Interviewer: The target is a phosphotyrosine protein phosphatase I domain-containing protein from Leuconostoc fallax, and the sequence may be only one domain of it. The binder is a 75-residue minibinder.
Target sequence: MQIYFISTNDSSRSKMAEGFAKVILPTSWIIKSAGVSADKISPYAIQVMSEVGIDIAEEPSQSIDDTILTNSDVVVSLSRDAKSKTLALPTSVQAVHWPLNDPAMATGSEKQKVAAFREIRDEIKQYVTNIRDEYRQ
Starting binder: SILRRLSKKQFRRLKRRLFNLMVAQKDGDEDPNAGMSAEEAAEADAILAGAGINVGQAEEALYYLVYTYRDNFSQ

The predicted pose of the binder on its target:
């Protein structure tokens, strides 16, 4: 099983999904992430994932690779612009969309920014857990 | 570098320390020791200093740490 998590920048949402998937899903599965326009990993994403014992900075942020898109069993889009990249995929690819706010858009204090990343982290964990539970059946 | 011999737990402490310093450098009201004892913070600072990492630019130091030593997490 190969799963491709795609978002806007591969800096937070898709990286957190990749991190949880590598821990929660079977180790034989191939887990990759990408962004429409790759950008550096977010320090806030590193921090909130480290709070749950998961290290996500092991792979650099990458742009979407069309070969990986078409060779994946499942493509999960975590942003609207990433969802647009799934509209013409072959029928062999299952396209799934998780509608998630961009935590990088949070404003206010540093505590409020971290809290926004924690909220999205917890939503992503639940989505990945649901994949695991679906396949255990 | 001593960083190649750290446990995953010790390395996470370094990441937390650099994150706290980054946040304090961006917002002077933030506690640079948040979620860490004084002893833990001092130990992390000593390790970072011994590795030649400039904590005065904590965000850049955090990127350097995680990308340069990413293979230390595979164990």
């Amino acid at each position: 099983m190969q799963i491709y998590f795609i978002s806007t920048n591969d800096s937070s949402r898709s990286k957190m999904a990749e991190g949880f998937a590598k821990v929660i899903l079977p180790t034989s599965w191939i887990i990759k992430s990408a962004g429409v326009s790759a950008d550096k990993i977010s320090p806030y994403a590193i921090q909130v994932m480290s709070e749950v014992g998961i290290d996500i900075a092991e792979e650099p942020s990458q742009s979407i690779d069309d070969t990986i898109l078409t060779n994946s069993d499942v493509v999960v889009s975590l942003s609207r612009d990433a969802k647009s990249k799934t509209l013409a995929l072959p029928t062999s690819v299952q396209a799934v969309h998780w509608p998630l706010n961009d935590p990088a858009m949070a404003t206010g204090s540093e505590k409020q920014k971290v809290a926004a990343f924690r909220e999205i982290r917890d939503e992503i964990k639940q989505y990945v857990t649901n994949i695991r539970d679906e396949y255990r059946q | 570098s001593i960083l190649r011999r750290l446990s995953k737990k010790q390395f996470r402490r370094l990441k937390r320390r650099l994150f706290n310093l980054m946040v304090a450098q961006k917002d002077g009201d933030e506690d640079p020791n948040a979620g860490m004892s004084a002893e833990e913070a001092a130990e992390a600072d000593a390790i970072l200093a011994g590795a030649g990492i400039n904590v005065g630019q904590a965000e850049e130091a955090l990127y350097y740490l995680v990308y340069t030593y990413r293979d230390n997490f595979s164990q």
What is this target, and where does the binder sit?

Designer: Its family is known for removing phosphate from tyrosines in proteins. The modelled site has a greasy, partly polar helix with P43, Y44, I46 and Q47, a loop running from D55 to S61 that includes A57 and the acidic E58 and E59, and a charged patch at E110 and K111. The binder covers it with helix 1 and helix 3. F19 lies against P43, Y44, Q47 and V114, while R12 and K15 pair with D55. Every gain, loss and unchanged result discussed here is a computed estimate, as are the structures; none of it is measured.

Interviewer: Begin with E30G, in the loop after helix 1. What does the old residue do?

Designer: E30 rests against the target's E110 and K111. The edit is predicted to weaken binding, so E30 stays. The model doesn't settle on a reliable placement for this mutant, so its new contacts can't be read. A likely reason is that glycine has no side chain, which removes a negative charge from beside K111.

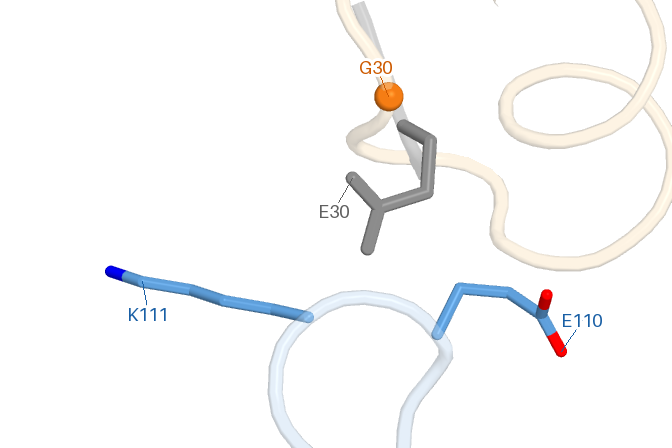
Close-up of E30G, with the old side chain gray, the new one orange and the target's E110 and K111 blue. Each close-up shows one of several predicted models, with close polar atoms joined by dashes; the text goes by what most predictions agree on, which may be fewer bonds.

Interviewer: The next mutant combines K26E, E30K and L62P. What is at stake?

Designer: K26, on helix 1, lightly brushes Y44 and E110. E30 touches E110 and K111, and L62, on helix 3, sits against P43. Together the edits are predicted to be severely damaging, and none is kept. Again there is no trustworthy placement to read contacts from. The two charge swaps probably hurt, since they put E26 near the target's E110 and K30 near its K111. Proline is also a poor fit inside a helix, and nothing here separates the three.

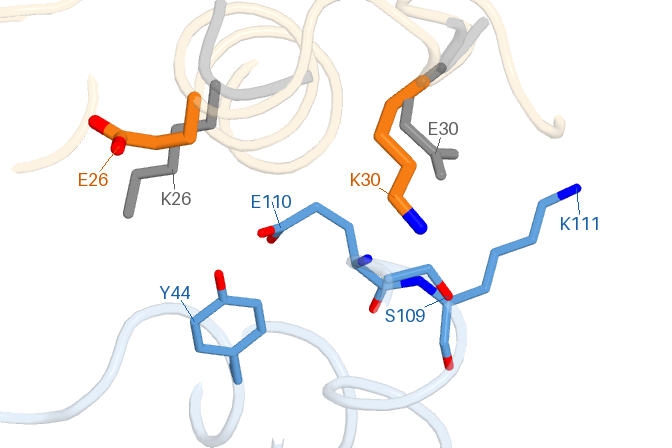
Close-up of K26E and E30K, laid onto the earlier design's pose, near the target's Y44, S109, E110 and K111.

Interviewer: Now K26V, E59W and F73H together. Where are those residues?

Designer: K26 is the helix 1 lysine near Y44 and E110. E59 and F73 are both on helix 3: the binder's E59 only grazes P43, while F73 lies against D55. This mutant is predicted to weaken binding greatly, and the best design so far is still the starting one. Its pose is too uncertain to show what replaced the old contacts. Valine does remove a positive charge from beside E110, which may contribute, but the blame can't be divided.

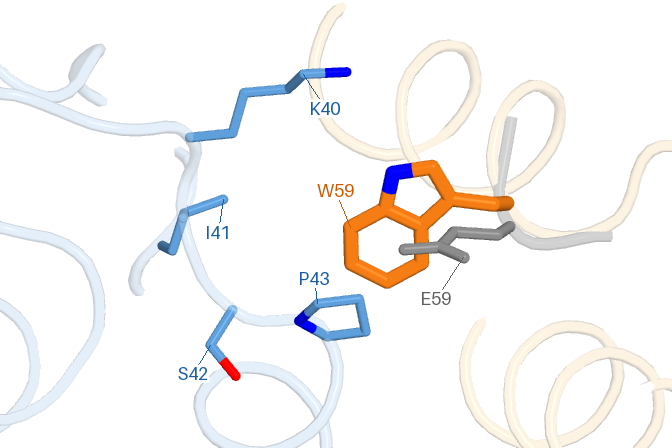
Close-up of E59W, laid onto the earlier design's pose, near the target's K40, I41, S42 and P43.

Interviewer: V66I is a single edit on helix 3. What does V66 touch?

Designer: It sits against I46 and A57, two greasy target residues. The edit is predicted to strengthen binding, a plain gain, and I66 is carried forward. It keeps both contacts. Elsewhere, D27 now reaches E110, E30 hydrogen-bonds to the backbone of K111, and Y69 meets E58, while Y67 leaves I41. Isoleucine is slightly larger than valine and just as greasy, so it probably fills this spot better.

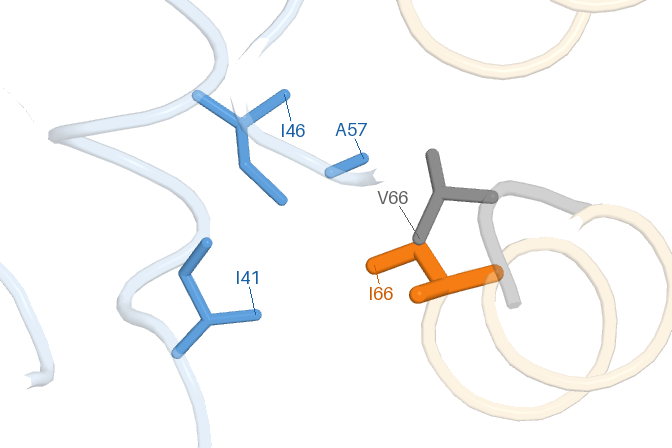
Close-up of V66I beside the target's I41, I46 and A57.

Interviewer: With I66 in place, K15H changes helix 1. What would be given up?

Designer: A salt bridge between K15 and the target's D55. Even so, the edit is predicted to be advantageous, again by a plain margin, and H15 joins the best design so far. It turns to the target helix instead, touching P43, I46 and Q47 and hydrogen-bonding to Q47. F11 also comes to rest on A57, and D27 picks up S109 and the backbone of K111, though M22 loses P43 and E30 loses its contacts with E110 and the K111 backbone. Histidine, with a ring that is both flat and polar, seems to suit this mixed surface better than lysine's long charged chain.

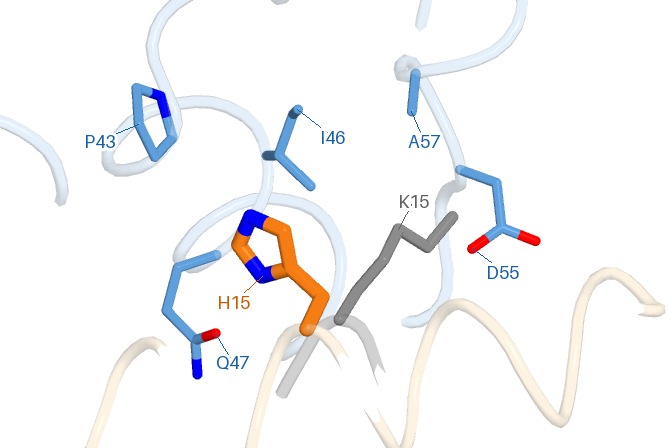
Close-up of K15H beside the target's P43, I46, Q47, D55 and A57.

Interviewer: Next come G50A on helix 2, and T68E and D71Y on helix 3, all at once. Do they face the target?

Designer: None of the three old residues has a lasting contact with it. The mutant is predicted to strengthen binding, another plain gain, and all three edits are kept. Yet the new residues don't touch the target either. The visible change is at R70, which gains a hydrogen bond to the backbone of E59 and lets go of P60. The contacts don't explain the result, and no single edit can be credited.

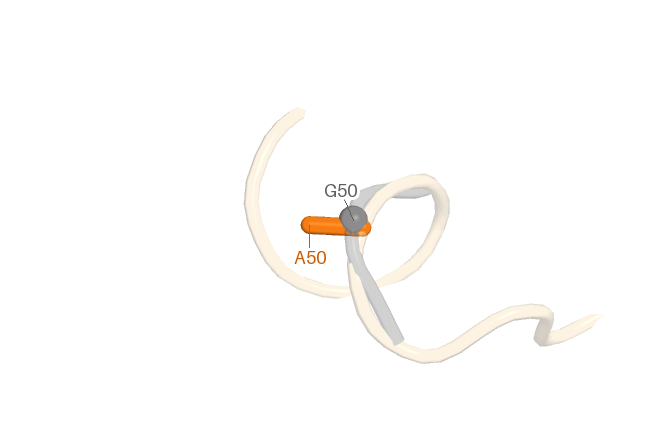
Close-up of G50A, with no target residue near enough to be drawn.

Interviewer: Back to helix 1, with F11V. What does F11 do now?

Designer: It lies against A57 in the target's loop. The edit is predicted to be highly damaging, so F11 stays. V11 makes no lasting contact with the target. K8 also lets go of E58, H15 loses its hydrogen bond to Q47, and D27 leaves S109, although R70 gains contacts with E58 and P60. Valine is probably too small to reach what phenylalanine reaches.

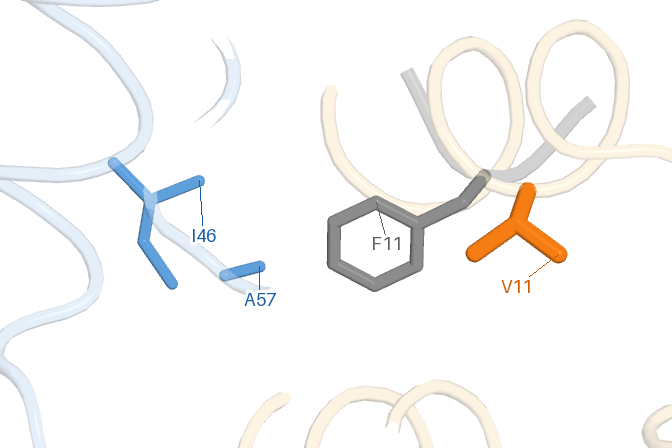
Close-up of F11V beside the target's I46 and A57.

Interviewer: Then K8I, M22Q and F73M in one mutant. What are the old contacts?

Designer: K8, near the start of helix 1, forms a salt bridge with E58. M22 touches Y44, and F73 now sits against E58. As a set, the edits are predicted to weaken binding by a large amount, and the design reverts. I8 shifts to D55, Q22 hydrogen-bonds to E110, and M73 stays on E58. The salt bridge from D29 to K111 and R70's bond to the E59 backbone both disappear. Isoleucine carries no charge to pair with E58, which is a likely part of the loss, but the set can't be untangled.

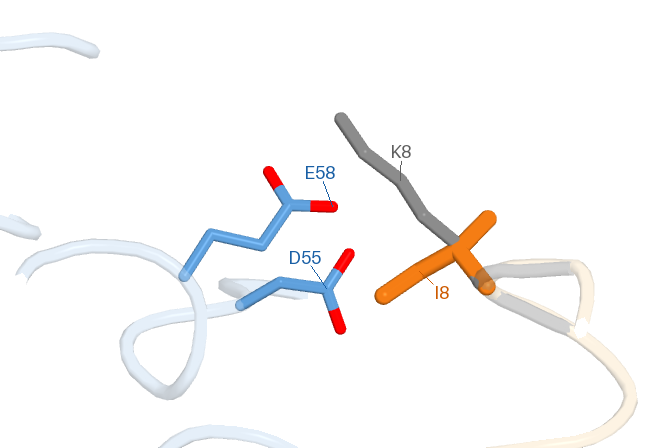
Close-up of K8I beside the target's D55 and E58.

Interviewer: K26R swaps one positive residue for another. What does K26 hold?

Designer: It rests on E110. The edit is predicted to weaken binding, though not as severely as the last mutant, and K26 is retained. The local picture looks good: R26 keeps E110 and adds a salt bridge to it, and E30 pairs with K111. Further away, K8 leaves E58, D29 loses its salt bridge with K111, and R70 loses the E59 backbone. Those losses may outweigh the local gain, but the contacts don't settle it.

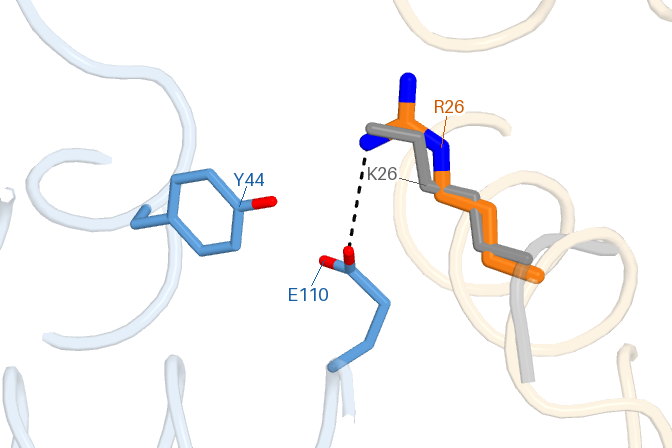
Close-up of K26R beside the target's Y44 and E110.

Interviewer: F11W puts a larger ring where F11 meets A57. How does it fare?

Designer: It is predicted to be very damaging, so F11 remains. W11 has only a slight touch on A57. Y69 gains a hydrogen bond to D55, but K8 drops E58 and D27 loses S109 and the backbone of E110. Tryptophan is probably too bulky for this spot, just as valine seems too small.

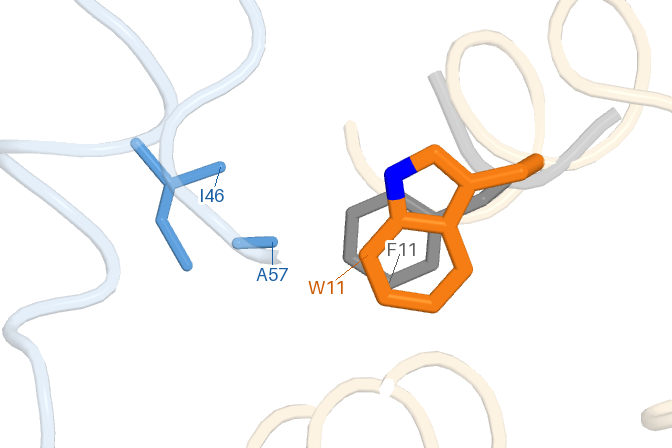
Close-up of F11W beside the target's I46 and A57.

Interviewer: D27T is near the end of helix 1. What does D27 contribute?

Designer: It touches S109 and E110 and hydrogen-bonds to the backbone of E110 and K111. The edit is predicted to be tolerated, with binding about the same, and D27 is kept. That is surprising, because T27 only skims E110 and the salt bridge from D29 to K111 is lost. The contacts alone would suggest something worse. Threonine is at least small and polar, like aspartate.

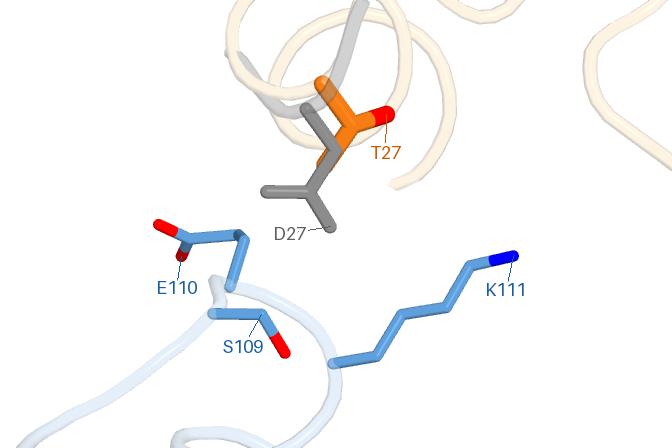
Close-up of D27T beside the target's S109, E110 and K111.

Interviewer: F11L, K26I and R70M come together. What does R70 add to the residues already covered?

Designer: R70, on helix 3, touches I41 and A57 and hydrogen-bonds to the backbone of A57 and E59. F11 sits on A57 and K26 on E110. The combination is predicted to be strongly damaging and goes no further. L11 has no lasting contact, I26 stays on E110, and M70 keeps only A57. H15 loses its bond to Q47, and Y69 loses E58. Methionine can't replace arginine's hydrogen bonds, which probably matters, though the edits share the blame.

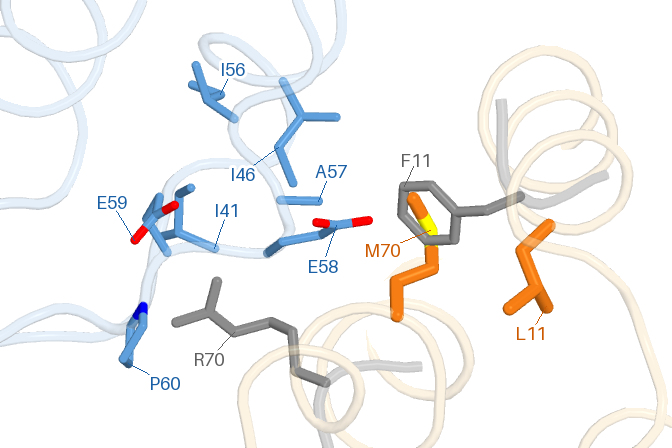
Close-up of R70M and F11L beside the target's I41, I46, I56, A57, E58, E59 and P60.

Interviewer: D27W returns to the position near S109, E110 and K111. What happens with a large aromatic there?

Designer: The old aspartate bonds to the backbone of E110 and K111. Replacing it with tryptophan is predicted to weaken binding greatly, so D27 stays. W27 still touches S109 and E110 and hydrogen-bonds to E110, while R70 trades the E59 backbone for P60. Since the local contacts largely survive, the likeliest problem is size.

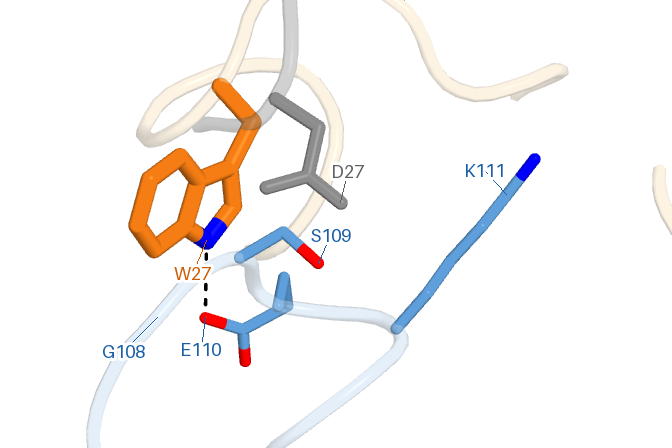
Close-up of D27W beside the target's G108, S109, E110 and K111.

Interviewer: And D27H, with a smaller ring than tryptophan?

Designer: The same aspartate contacts are at risk. This edit, too, is predicted to be highly damaging, and the best design so far is unchanged. H27 touches only E110, D29 loses K111, and R70 again swaps the E59 backbone for P60. Histidine is still bulkier than aspartate or threonine, which fits the idea that this position has little room.

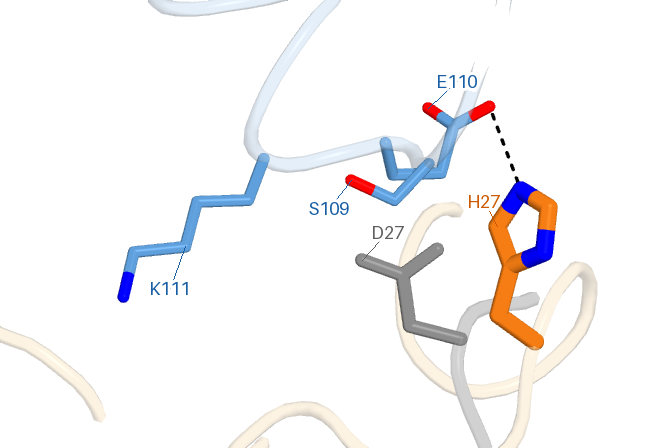
Close-up of D27H beside the target's S109, E110 and K111.

Interviewer: F19Y adds just a hydroxyl on helix 1. What surrounds F19?

Designer: P43, Y44, Q47 and V114. Small as it is, the edit is predicted to weaken binding greatly, and F19 is kept. Y19 holds Y44, Q47 and V114 but loses P43, and H15 loses its bond to Q47. The added polar group probably sits poorly in a mostly greasy pocket.

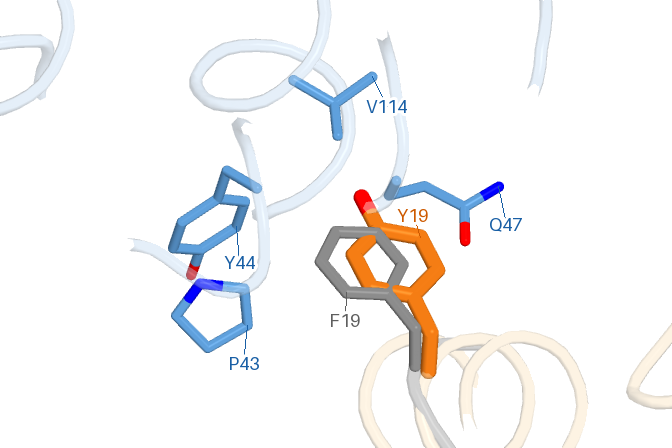
Close-up of F19Y beside the target's P43, Y44, Q47 and V114.

Interviewer: L62F enlarges the helix 3 residue that meets P43. Does it find more to touch?

Designer: L62 touches only P43, and F62 reaches I46 as well. Still, the edit is predicted to be very damaging, and L62 stays. M22 regains P43 and E30 regains E110, but H15 loses both P43 and Q47, and K8 leaves E58. The larger ring may crowd its neighbors, so extra contact at one position isn't enough.

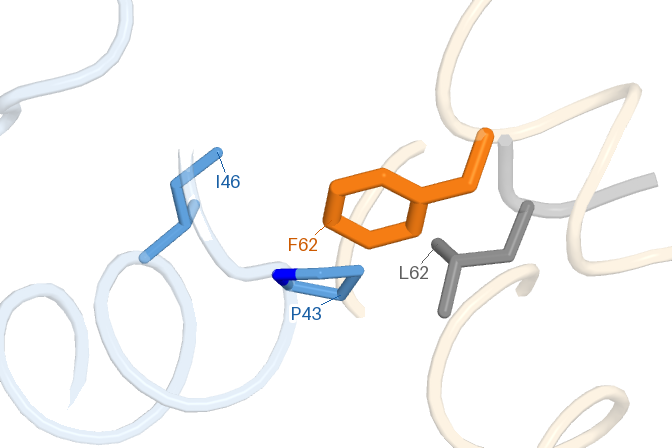
Close-up of L62F beside the target's P43 and I46.

Interviewer: Which design stands at the end?

Designer: The one carrying K15H, G50A, V66I, T68E and D71Y. Its binding is predicted to be far stronger than the starting design's, with a confident modelled interface.
Final binder: SILRRLSKKQFRRLHRRLFNLMVAQKDGDEDPNAGMSAEEAAEADAILAAAGINVGQAEEALYYLIYEYRYNFSQ

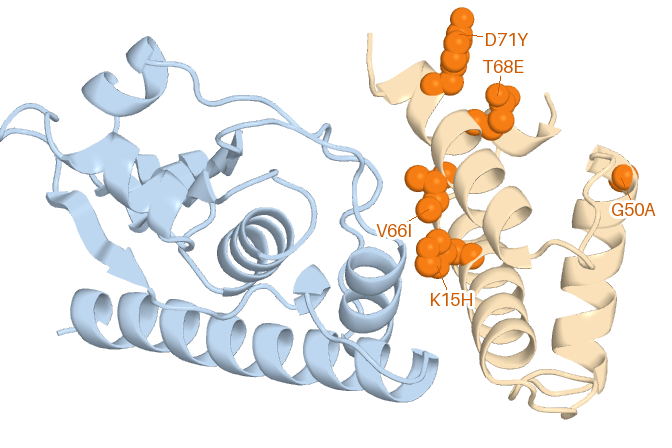
The whole final complex, with the target pale blue, the binder pale orange and the side chains that differ from the start as orange spheres.

Interviewer: So what does this target want from a binder?

Designer: The predictions favor a greasy core of well-judged size against P43, I46 and A57. Phenylalanine is preferred at 11 and 19, leucine at 62 and isoleucine at 66. At 11, both valine and tryptophan are predicted to be damaging; at 19, so is a single added hydroxyl; at 62, so is a larger ring. Histidine at 15 is favored over lysine, where it meets P43, I46 and Q47.

Around that core, charge and polarity matter. Lysine at 26, facing E110, is favored over arginine, while losing its positive charge was tested only in damaging combinations. Glutamate at 30 is favored over glycine near K111. Position 27 appears to want something small and polar, either aspartate or threonine, and not a bulky ring. K8 beside E58 and R70 on the loop backbone look worth keeping, but they were changed only alongside other residues, so that advice is weaker. The gain from positions 50, 68 and 71 belongs to the three together, and its cause remains open.